Shaping a minibinder against a putative Deinococcaceae glyoxalase

A lone arginine on a β-strand stands out in this site, which is otherwise built from helix and loop. The target is a putative lactoylglutathione lyase of the glyoxalase/bleomycin resistance protein/dioxygenase superfamily from Deinococcaceae, and the sequence may represent just one domain. Nothing here has been measured at the bench: the structures and all effects on binding are computed.

Target sequence: MLRALETCLYADDLALAEPFYTEVLGLTLHSKVAGRHLFYQLEGSMLLIFSPAGLAQTNGVPSHSGKAGGHACLAIARDQTDGWEARLISHGLEVTRYAWGDRGESLYFHDPAGNVLELAPPSIWGILDA

Starting minibinder, 66 residues: DMYTISQILPGFEIQKVVLRYDKKGRKYFLVVLRKKDSSGRWRKYAAVIAQDANGNLVLNYLERVN

Predicted complex (target, then binder):
């Protein structure tokens, strides 16, 4: 059975994106190449932030491109939603909270590049946590 | 309720309070605060203060964010 291994987002200014993903979201930086990408380690998957300008260089794999305004959802535990909302607000972010009936709630906000980020429990999709 | 929050978190300066309601209509507050550390530097905190089943406000979450 296939599962998603990588999620890609695009940001023109990686120097501006890095403190957001590392400090505000607290993600673990796996590796980076200045002007090209930031790779973050997630639990069982990877979040890849690419600069579209930097993708013109290739190492023998097909290149890809995108614009800012992408979307990704990172999973949180259901009981962490309030704490994450408070943390995001403390960093000056505008946060939208949306309820999915009894399945849980999502927190939506933007990264510096204008990508729409979401934090949500897997239960919004009926997925059980391990 | 700024007075109640100040009683729950004495020694903090409240910078922002956002009132929310859960599905059951119970209040919770998202609170941004600051406090000087031992070096005299201001440290920012995020807190959640929520109404329990008896209607009392309880500190559920407190984190230093810088």
């Amino acid at each position: 059975m296939l599962r998603a291994l990588e999620t890609c987002l695009y940001a023109d200014d990686l120097a501006l994106a890095e403190p957001f993903y590392t400090e505000v979201l607290g993600l673990t930086l796996h590796s980076k190449v200045a002007g090209r990408h930031l790779f973050y380690q997630l639990e069982g998957s990877m979040l890849l932030i690419f600069s579209p300008a930097g993708l013109a260089q290739t190492n023998g794999v097909p290149s890809h491109s995108g614009k800012a305004g992408g979307h990704a959802c990172l999973a949180i535990a259901r009981d962490q939603t309030d704490g994450w909302e408070a943390r995001l607000i403390s960093h000056g972010l505008e946060v939208t909270r949306y309820a999915w009936g009894d399945r849980g709630e999502s927190l939506y906000f933007h990264d510096p590049a204008g990508n729409v980020l979401e934090l949500a429990p897997p239960s919004i999709w009926g997925i059980l946590d391990a | 309720d700024m007075y109640t929050i100040s009683q729950i978190l004495p020694g903090f300066e409240i910078q922002k309070v956002v009132l929310r309601y859960d599905k059951k209509g119970r209040k919770y507050f998202l609170v941004v605060l600051r406090k000087k550390d031992s070096s005299g530097r201001w440290r920012k905190y995020a807190a959640v203060i929520a109404q329990d089943a008896n209607g009392n406000l309880v500190l559920n979450y407190l984190e230093r964010v810088n």

That arginine is the target's Arg97. Beside it runs a helix presenting Asp82, Gly83, Glu85, Ala86, Arg87, Ile89, Ser90 and His91, and the binder lays four strands against this surface. Residues numbered above 66 belong to the target, and lower numbers are the binder's unless stated otherwise. Each round makes substitutions in the template, the best design up to that point, and is compared with it.

Round 1. After Met2Leu + Val32Ala, predicted binding improves. Position 2, in the binder's helix, makes no lasting contact as either residue, while position 32 on strand 2 rests against the target's Ser90 both before and after. Elsewhere, Val18 gains contact with Ile89 and Arg20 settles against Arg97 despite their shared charge. Lys23 loses its hydrogen bond to the Gly101 backbone, and Lys44 lets go of Ser90. The smaller alanine may allow the sheet to seat differently on the helix, though the two substitutions cannot be separated. Both enter the template.

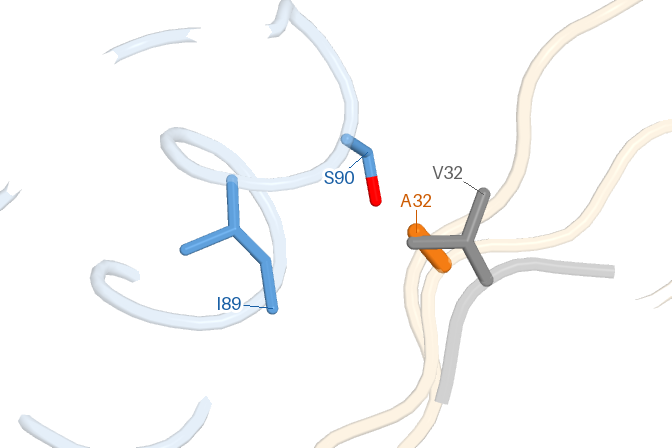
Val32Ala beside the target's Ile89 and Ser90, with the old side chain in gray, the new one in orange and target residues in blue. Throughout, dashed lines are the polar contacts of just the one model drawn; the description keeps to bonds found in a majority of the models.

Round 2. With Lys23Ser + Leu33Ala in place, the binder is predicted to hold the target more tightly. Neither position 23, in a loop, nor position 33, on strand 2, has a persistent contact with the target in the template or the variant. The contacts therefore offer no explanation. Both substitutions are carried forward.

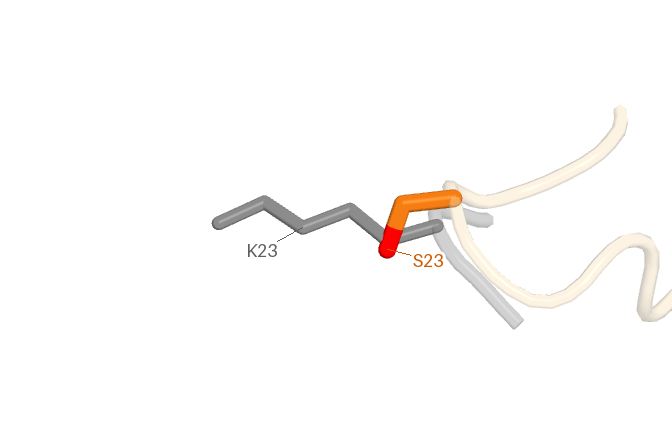
Lys23Ser, with no target residue near enough to be drawn.

Round 3. For Tyr28Arg + Tyr61Asn, the computed verdict is roughly neutral. Tyr28 on strand 2 lies against the target's Asp82 and hydrogen-bonds to both Asp82 and Arg97; arginine trades this for a salt bridge to Asp82. On strand 4, asparagine gives up the contact that Tyr61 makes with Gly83. Leu30 picks up Ala86, while Val18 loses Ile89. Gains and losses may simply cancel, and the template stays as it is.

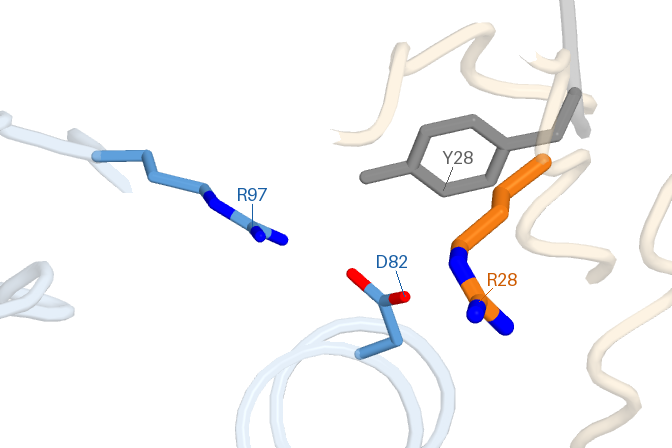
Tyr28Arg with the target's Asp82 and Arg97.

Round 4. Ala50Lys improves predicted binding. Alanine at this strand 3 position makes no regular contact with the target, but lysine reaches Asp82 and forms a salt bridge. As the only substitution it earns the credit, probably because it gives the carboxylate a positive partner without displacing Tyr28. Lys50 joins the template.

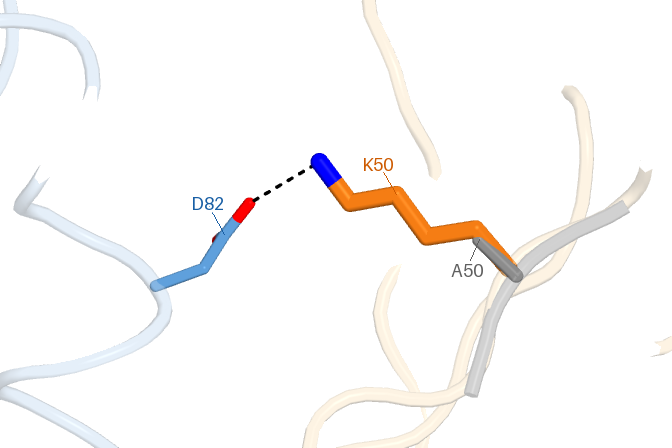
Ala50Lys with the target's Asp82.

Round 5. Carrying Arg20Gln, the binder is expected to bind far more weakly. In the template, Arg20 on strand 1 forms a salt bridge with the target's Glu85 and lies against Arg97. With glutamine, the model cannot place the binder reliably at all. A shorter, neutral side chain cannot supply that ion pair, which suggests that it helps fix the whole binder in position and outweighs any repulsion between the arginines. Arg20 stays.

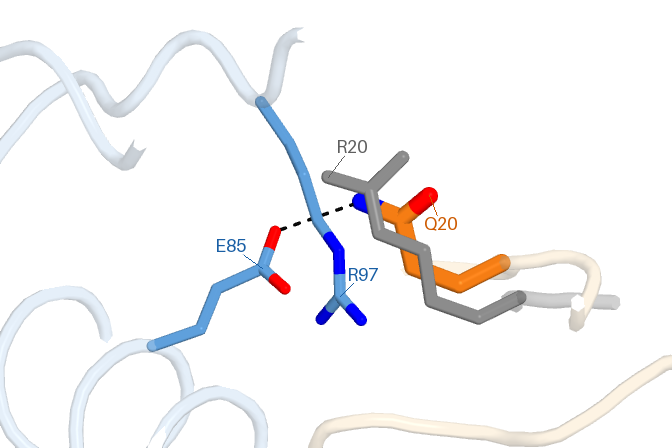
Arg20Gln with the target's Glu85 and Arg97.

Round 6. The prediction for Ala32Val + Tyr61Asp is a large loss. Valine touches the target's Ile89 and Ser90, as alanine does, while aspartate only grazes Gly83 where tyrosine sat against it. Lys16, Leu30 and Lys44 gain contacts, but the Tyr45 backbone loses its hydrogen bond to Ser90 and Ala46 parts from Arg87. Extra bulk at 32 may shift strand 3, in keeping with round 1, or a new carboxylate may be unwelcome so near Asp82. Neither substitution is kept.

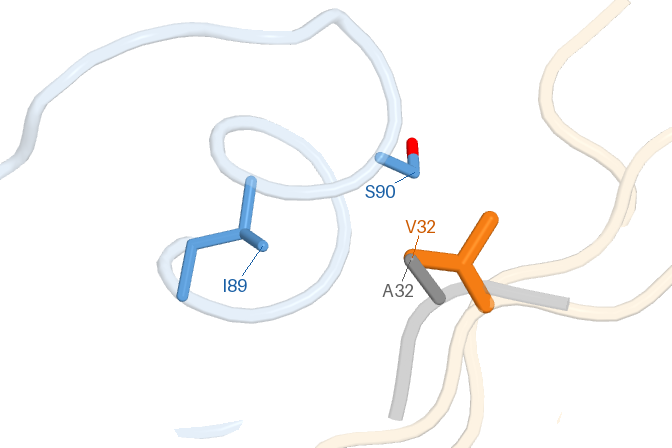
Ala32Val with the target's Ile89 and Ser90.

Round 7. With Tyr28Arg, this time alone, predicted binding falls. Arginine again forms a salt bridge with the target's Asp82, but it brings positive charge near Arg97, where tyrosine offered a hydrogen bond. Lys50 also loses its own bridge to Asp82, so the two cations seem to compete for the carboxylate. That could explain why the substitution was tolerated in round 3, before Lys50 was present, although position 61 differed there too. The template keeps Tyr28.

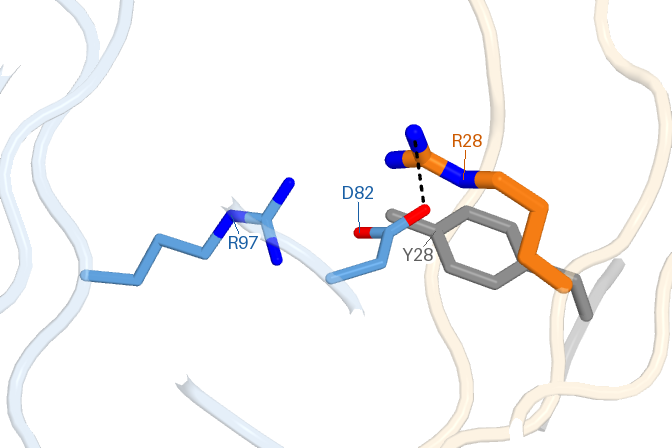
Tyr28Arg with the target's Asp82 and Arg97.

Round 8. Given Arg20Asn + Val65Thr, the modelled binder grips the target more loosely. Asparagine forfeits the bridge to Glu85 and merely brushes Asp82 and Arg97. In the loop after strand 4, threonine keeps valine's contact with Arg87 and its backbone hydrogen bond to His91, but exchanges packing against His91 for a hydrogen bond to Ser90. The Tyr45 bond to Ser90 and the Ala46 contact with Arg87 also disappear. Round 5 makes the missing arginine the likelier cause, and both substitutions are dropped.

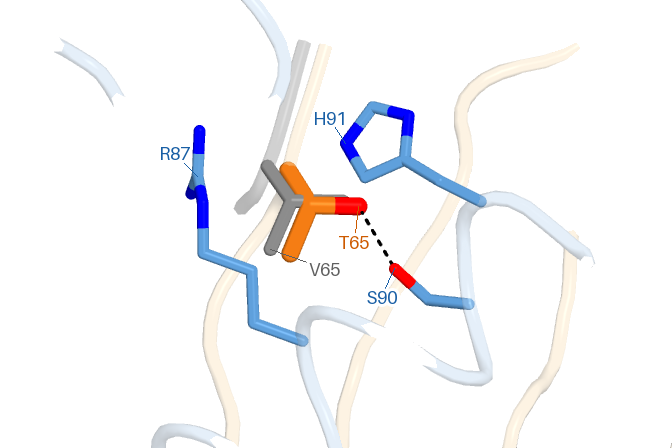
Val65Thr among the target's Arg87, Ser90 and His91.

Round 9. Lys16Arg + Tyr45His comes out as a predicted gain. Lys16 on strand 1 has no stable partner in the template, whereas arginine lies along the target's Ile89 and hydrogen-bonds to the backbone of Leu93. Histidine keeps the same bond to Ser90 as tyrosine, since that bond comes from the binder's backbone, and Leu30 gains contact with Ala86. The new contacts point to Arg16, whose guanidinium is well suited to a backbone carbonyl, but its share is not isolated. Both substitutions pass into the template.

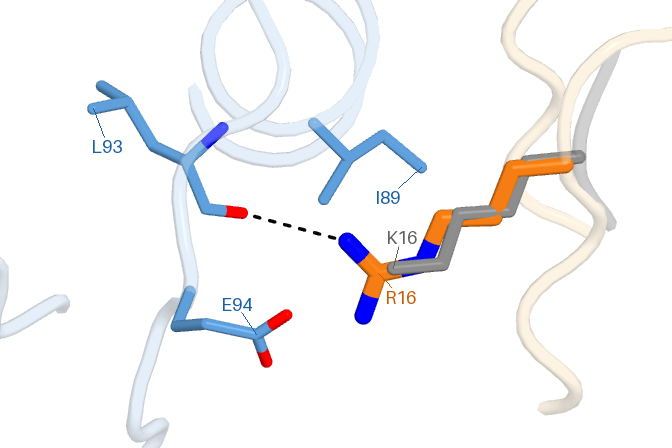
Lys16Arg with the target's Ile89, Leu93 and Glu94.

Round 10. Following Val18Arg, predicted binding drops sharply. Val18 on strand 1 rests against the target's Ile89; arginine keeps that contact and adds a salt bridge to Glu85 and a hydrogen bond to the Val95 backbone. These richer contacts do not account for the result. Possibly a third arginine between Arg16 and Arg20 crowds too much charge onto one face of the strand, or valine is needed for its strand-forming tendency. Val18 is retained.

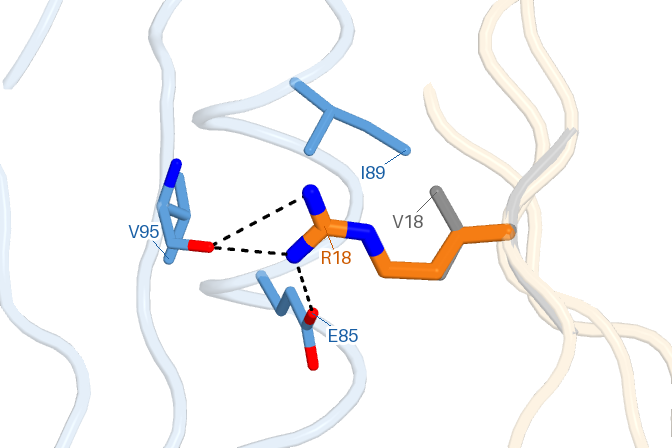
Val18Arg with the target's Glu85, Ile89 and Val95.

Round 11. With Leu30Phe + Glu63Leu, the binder is predicted to bind much less well. Leu30 on strand 2 normally fits against the target's Asp82, Glu85 and Ala86, and Glu63 on strand 4 pairs with Arg87. The variant has no dependable docked position, so its contacts cannot be read. A rigid ring may be too large for the middle of the interface, and leucine cannot replace the salt bridge; either could be responsible. The template is unchanged.

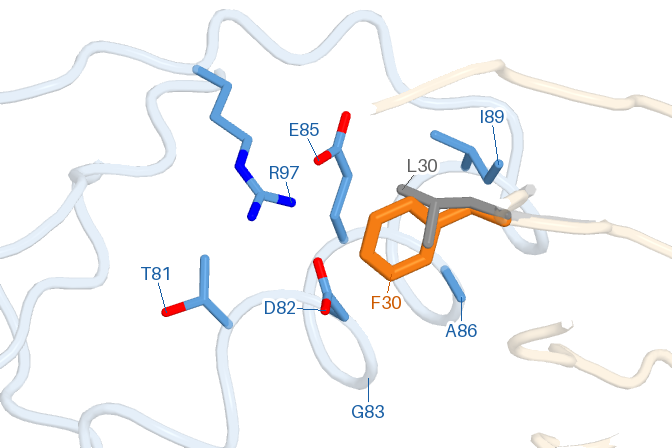
Leu30Phe, with the variant laid onto the earlier design's pose, near target residues including Asp82, Glu85, Ala86 and Ile89.

Round 12. For Arg20Tyr + Val48Leu, the computed result is a heavy loss. The binder docks in a different way, with Tyr20 against the target's Leu93 and Leu48 against the target's Glu23. Gone are the Arg20 bridge to Glu85 and the contact between Val48, on strand 3, and Asp82. This fits the idea that Arg20 holds the binder in register, though the larger residue at 48 may contribute. The pair is set aside.

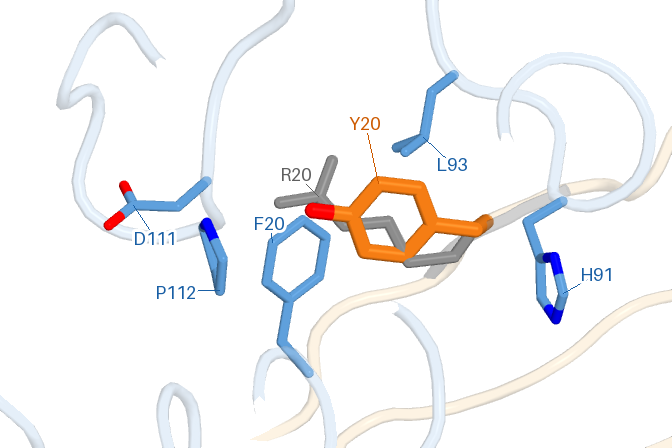
Arg20Tyr, with the old binder laid onto the new pose, near the target's Phe20, His91, Leu93, Asp111 and Pro112.

Round 13. After Arg16Phe + Val48Ala, predicted binding is greatly reduced. Phenylalanine keeps neither of arginine's contacts, with the target's Ile89 and Leu93, and alanine fails to reach Asp82. The binder shifts, drawing Arg20 away from Arg97 and breaking the Tyr28 hydrogen bond to Asp82. Support is removed at both ends of the target helix at once, so the blame cannot be divided. Neither substitution goes forward.

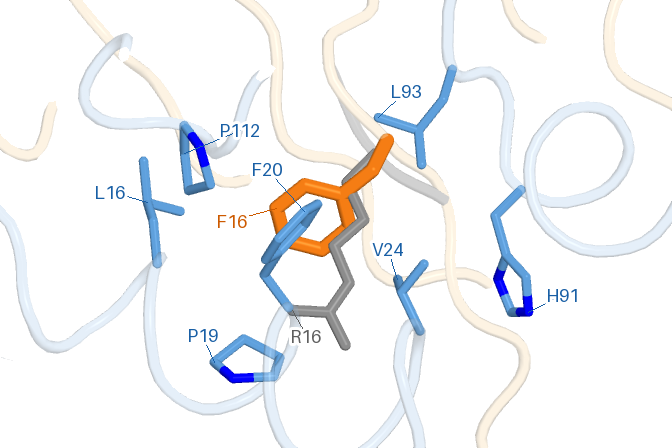
Arg16Phe, with the old binder laid onto the new pose, near target residues including Phe20, Val24, His91 and Leu93.

Round 14. Once it carries Ala47Leu + Val48Ala, the binder is expected to attach far more loosely. Position 47 on strand 3 only skims the target's Ala86 as either residue, so the added bulk buys no packing. Ala48 again loses Asp82, and the Val65 backbone no longer hydrogen-bonds to His91. Shortening Val48 plausibly leaves a gap that its neighbour cannot fill. The template stands.

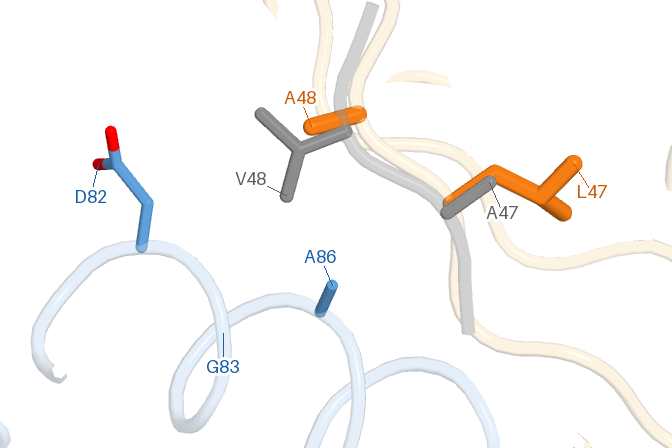
Val48Ala and Ala47Leu with the target's Asp82, Gly83 and Ala86.

Round 15. The predicted verdict on His45Tyr + Val48Ala is a large loss. Tyr45 has only a glancing contact with the target's Ser90 in place of the backbone hydrogen bond, and Ala48 leaves Asp82 and just grazes Ala86. Arg20 finds the Val95 backbone and Tyr28 finds Glu85, but Arg16 loses both Ile89 and Leu93. Tyrosine at 45 made the Ser90 bond in earlier templates, so suspicion falls on Val48Ala, common to this round and the previous two though not tested alone. The variant is discarded.

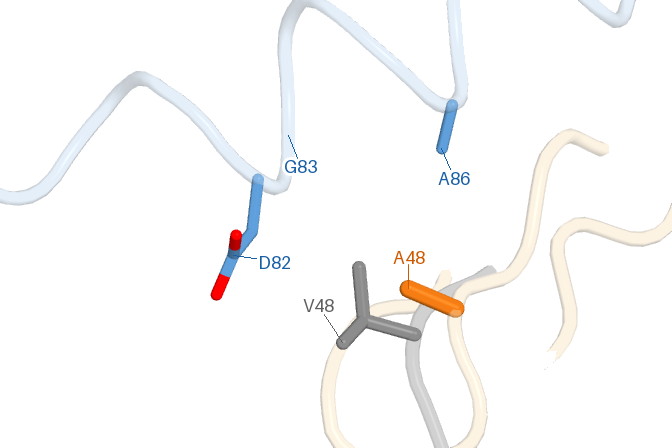
Val48Ala with the target's Asp82, Gly83 and Ala86.

Round 16. With Arg16Leu, predicted binding declines steeply. Leucine still lies against the target's Ile89, but it cannot hydrogen-bond to the Leu93 backbone. Since nothing else is substituted, hydrophobic contact alone appears insufficient here. The polar tip of arginine probably matters, a reading that also fits phenylalanine and the earlier lysine, neither of which makes that bond. Arg16 remains.

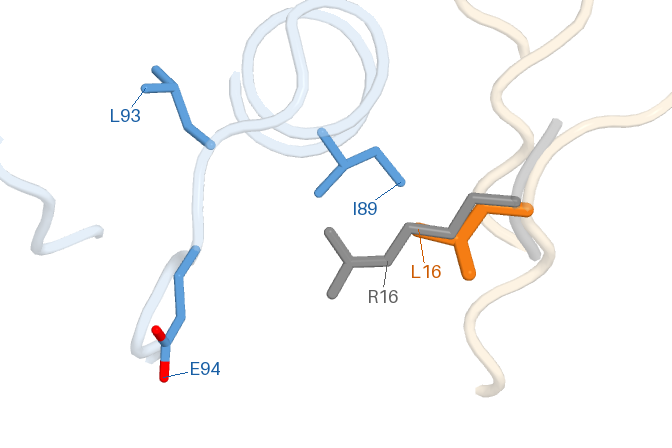
Arg16Leu with the target's Ile89, Leu93 and Glu94.

Round 17. Bearing Leu30Lys + Ala46Met, the binder is modelled as binding far more weakly. In the template, Leu30 and Ala46, on strand 3, both meet the target's Ala86, and Ala46 also touches Arg87. No trustworthy arrangement of the complex emerges for the variant. Lysine could bury a charge in this close-fitting patch despite the acids nearby, and methionine may simply not fit, but their effects cannot be told apart. Neither is retained.

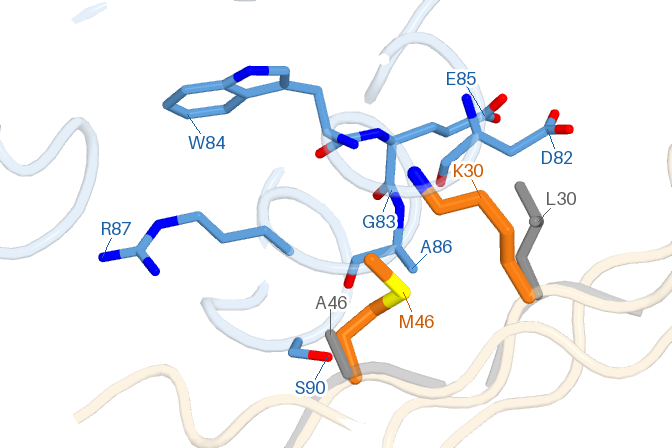
Leu30Lys and Ala46Met, with the variant laid onto the earlier design's pose, near target residues including Asp82, Glu85, Ala86, Arg87 and Ser90.

Round 18. Ala46Pro registers as a large predicted loss. Proline keeps alanine's contacts with the target's Ala86 and Arg87 and adds Ser90, while Lys44 comes to rest against His91. However, Arg16 loses Ile89 and Leu93, and Arg20 no longer lies against Arg97. Proline lacks an amide hydrogen and sits poorly within a β-strand, so it may distort the sheet enough to disturb strand 1. Ala46 stays.

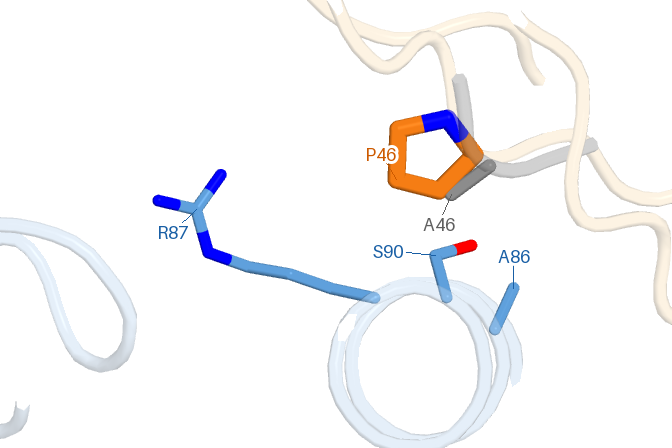
Ala46Pro with the target's Ala86, Arg87 and Ser90.

The best design is the template from round 9, carrying Met2Leu + Lys16Arg + Lys23Ser + Val32Ala + Leu33Ala + Tyr45His + Ala50Lys. Its predicted binding is far better than that of the starting design, and its interface is modelled with confidence.

Final sequence: DLYTISQILPGFEIQRVVLRYDSKGRKYFLVAARKKDSSGRWRKHAAVIKQDANGNLVLNYLERVN

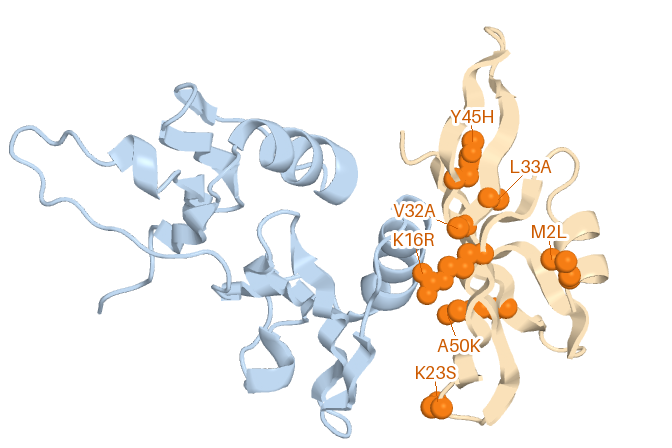
The whole final complex, with the target in pale blue, the binder in pale orange and the side chains that differ from the start as orange spheres.

On this target, the predictions favor a sheet with compact nonpolar residues over the helix and long polar ones around them. The clearest preferences are arginine at binder position 20 for the target's Glu85, arginine at 16 for Ile89 and the Leu93 backbone, and lysine at 50 for Asp82. Alongside that lysine, tyrosine at 28 is favored to link Asp82 and Arg97. In the middle, the models favor Val18 against Ile89 and Ala46 against Ala86 and Arg87, with Leu30, Ala32 and Val48 supported only by paired substitutions. Tyr61 over Gly83, Glu63 paired with Arg87, Val65 at His91 and the position 45 backbone at Ser90 complete the interface, though none is tested alone.

The predictions argue against a neutral residue at 20, a purely hydrophobic one at 16, arginine at 18 or 28, and proline at 46. Less certainly, they discourage shrinking Val48 or adding bulk or charge over the centre of the helix. A new salt bridge looks most useful where it leaves the existing ones undisturbed, and extra contacts alone do not guarantee better predicted binding.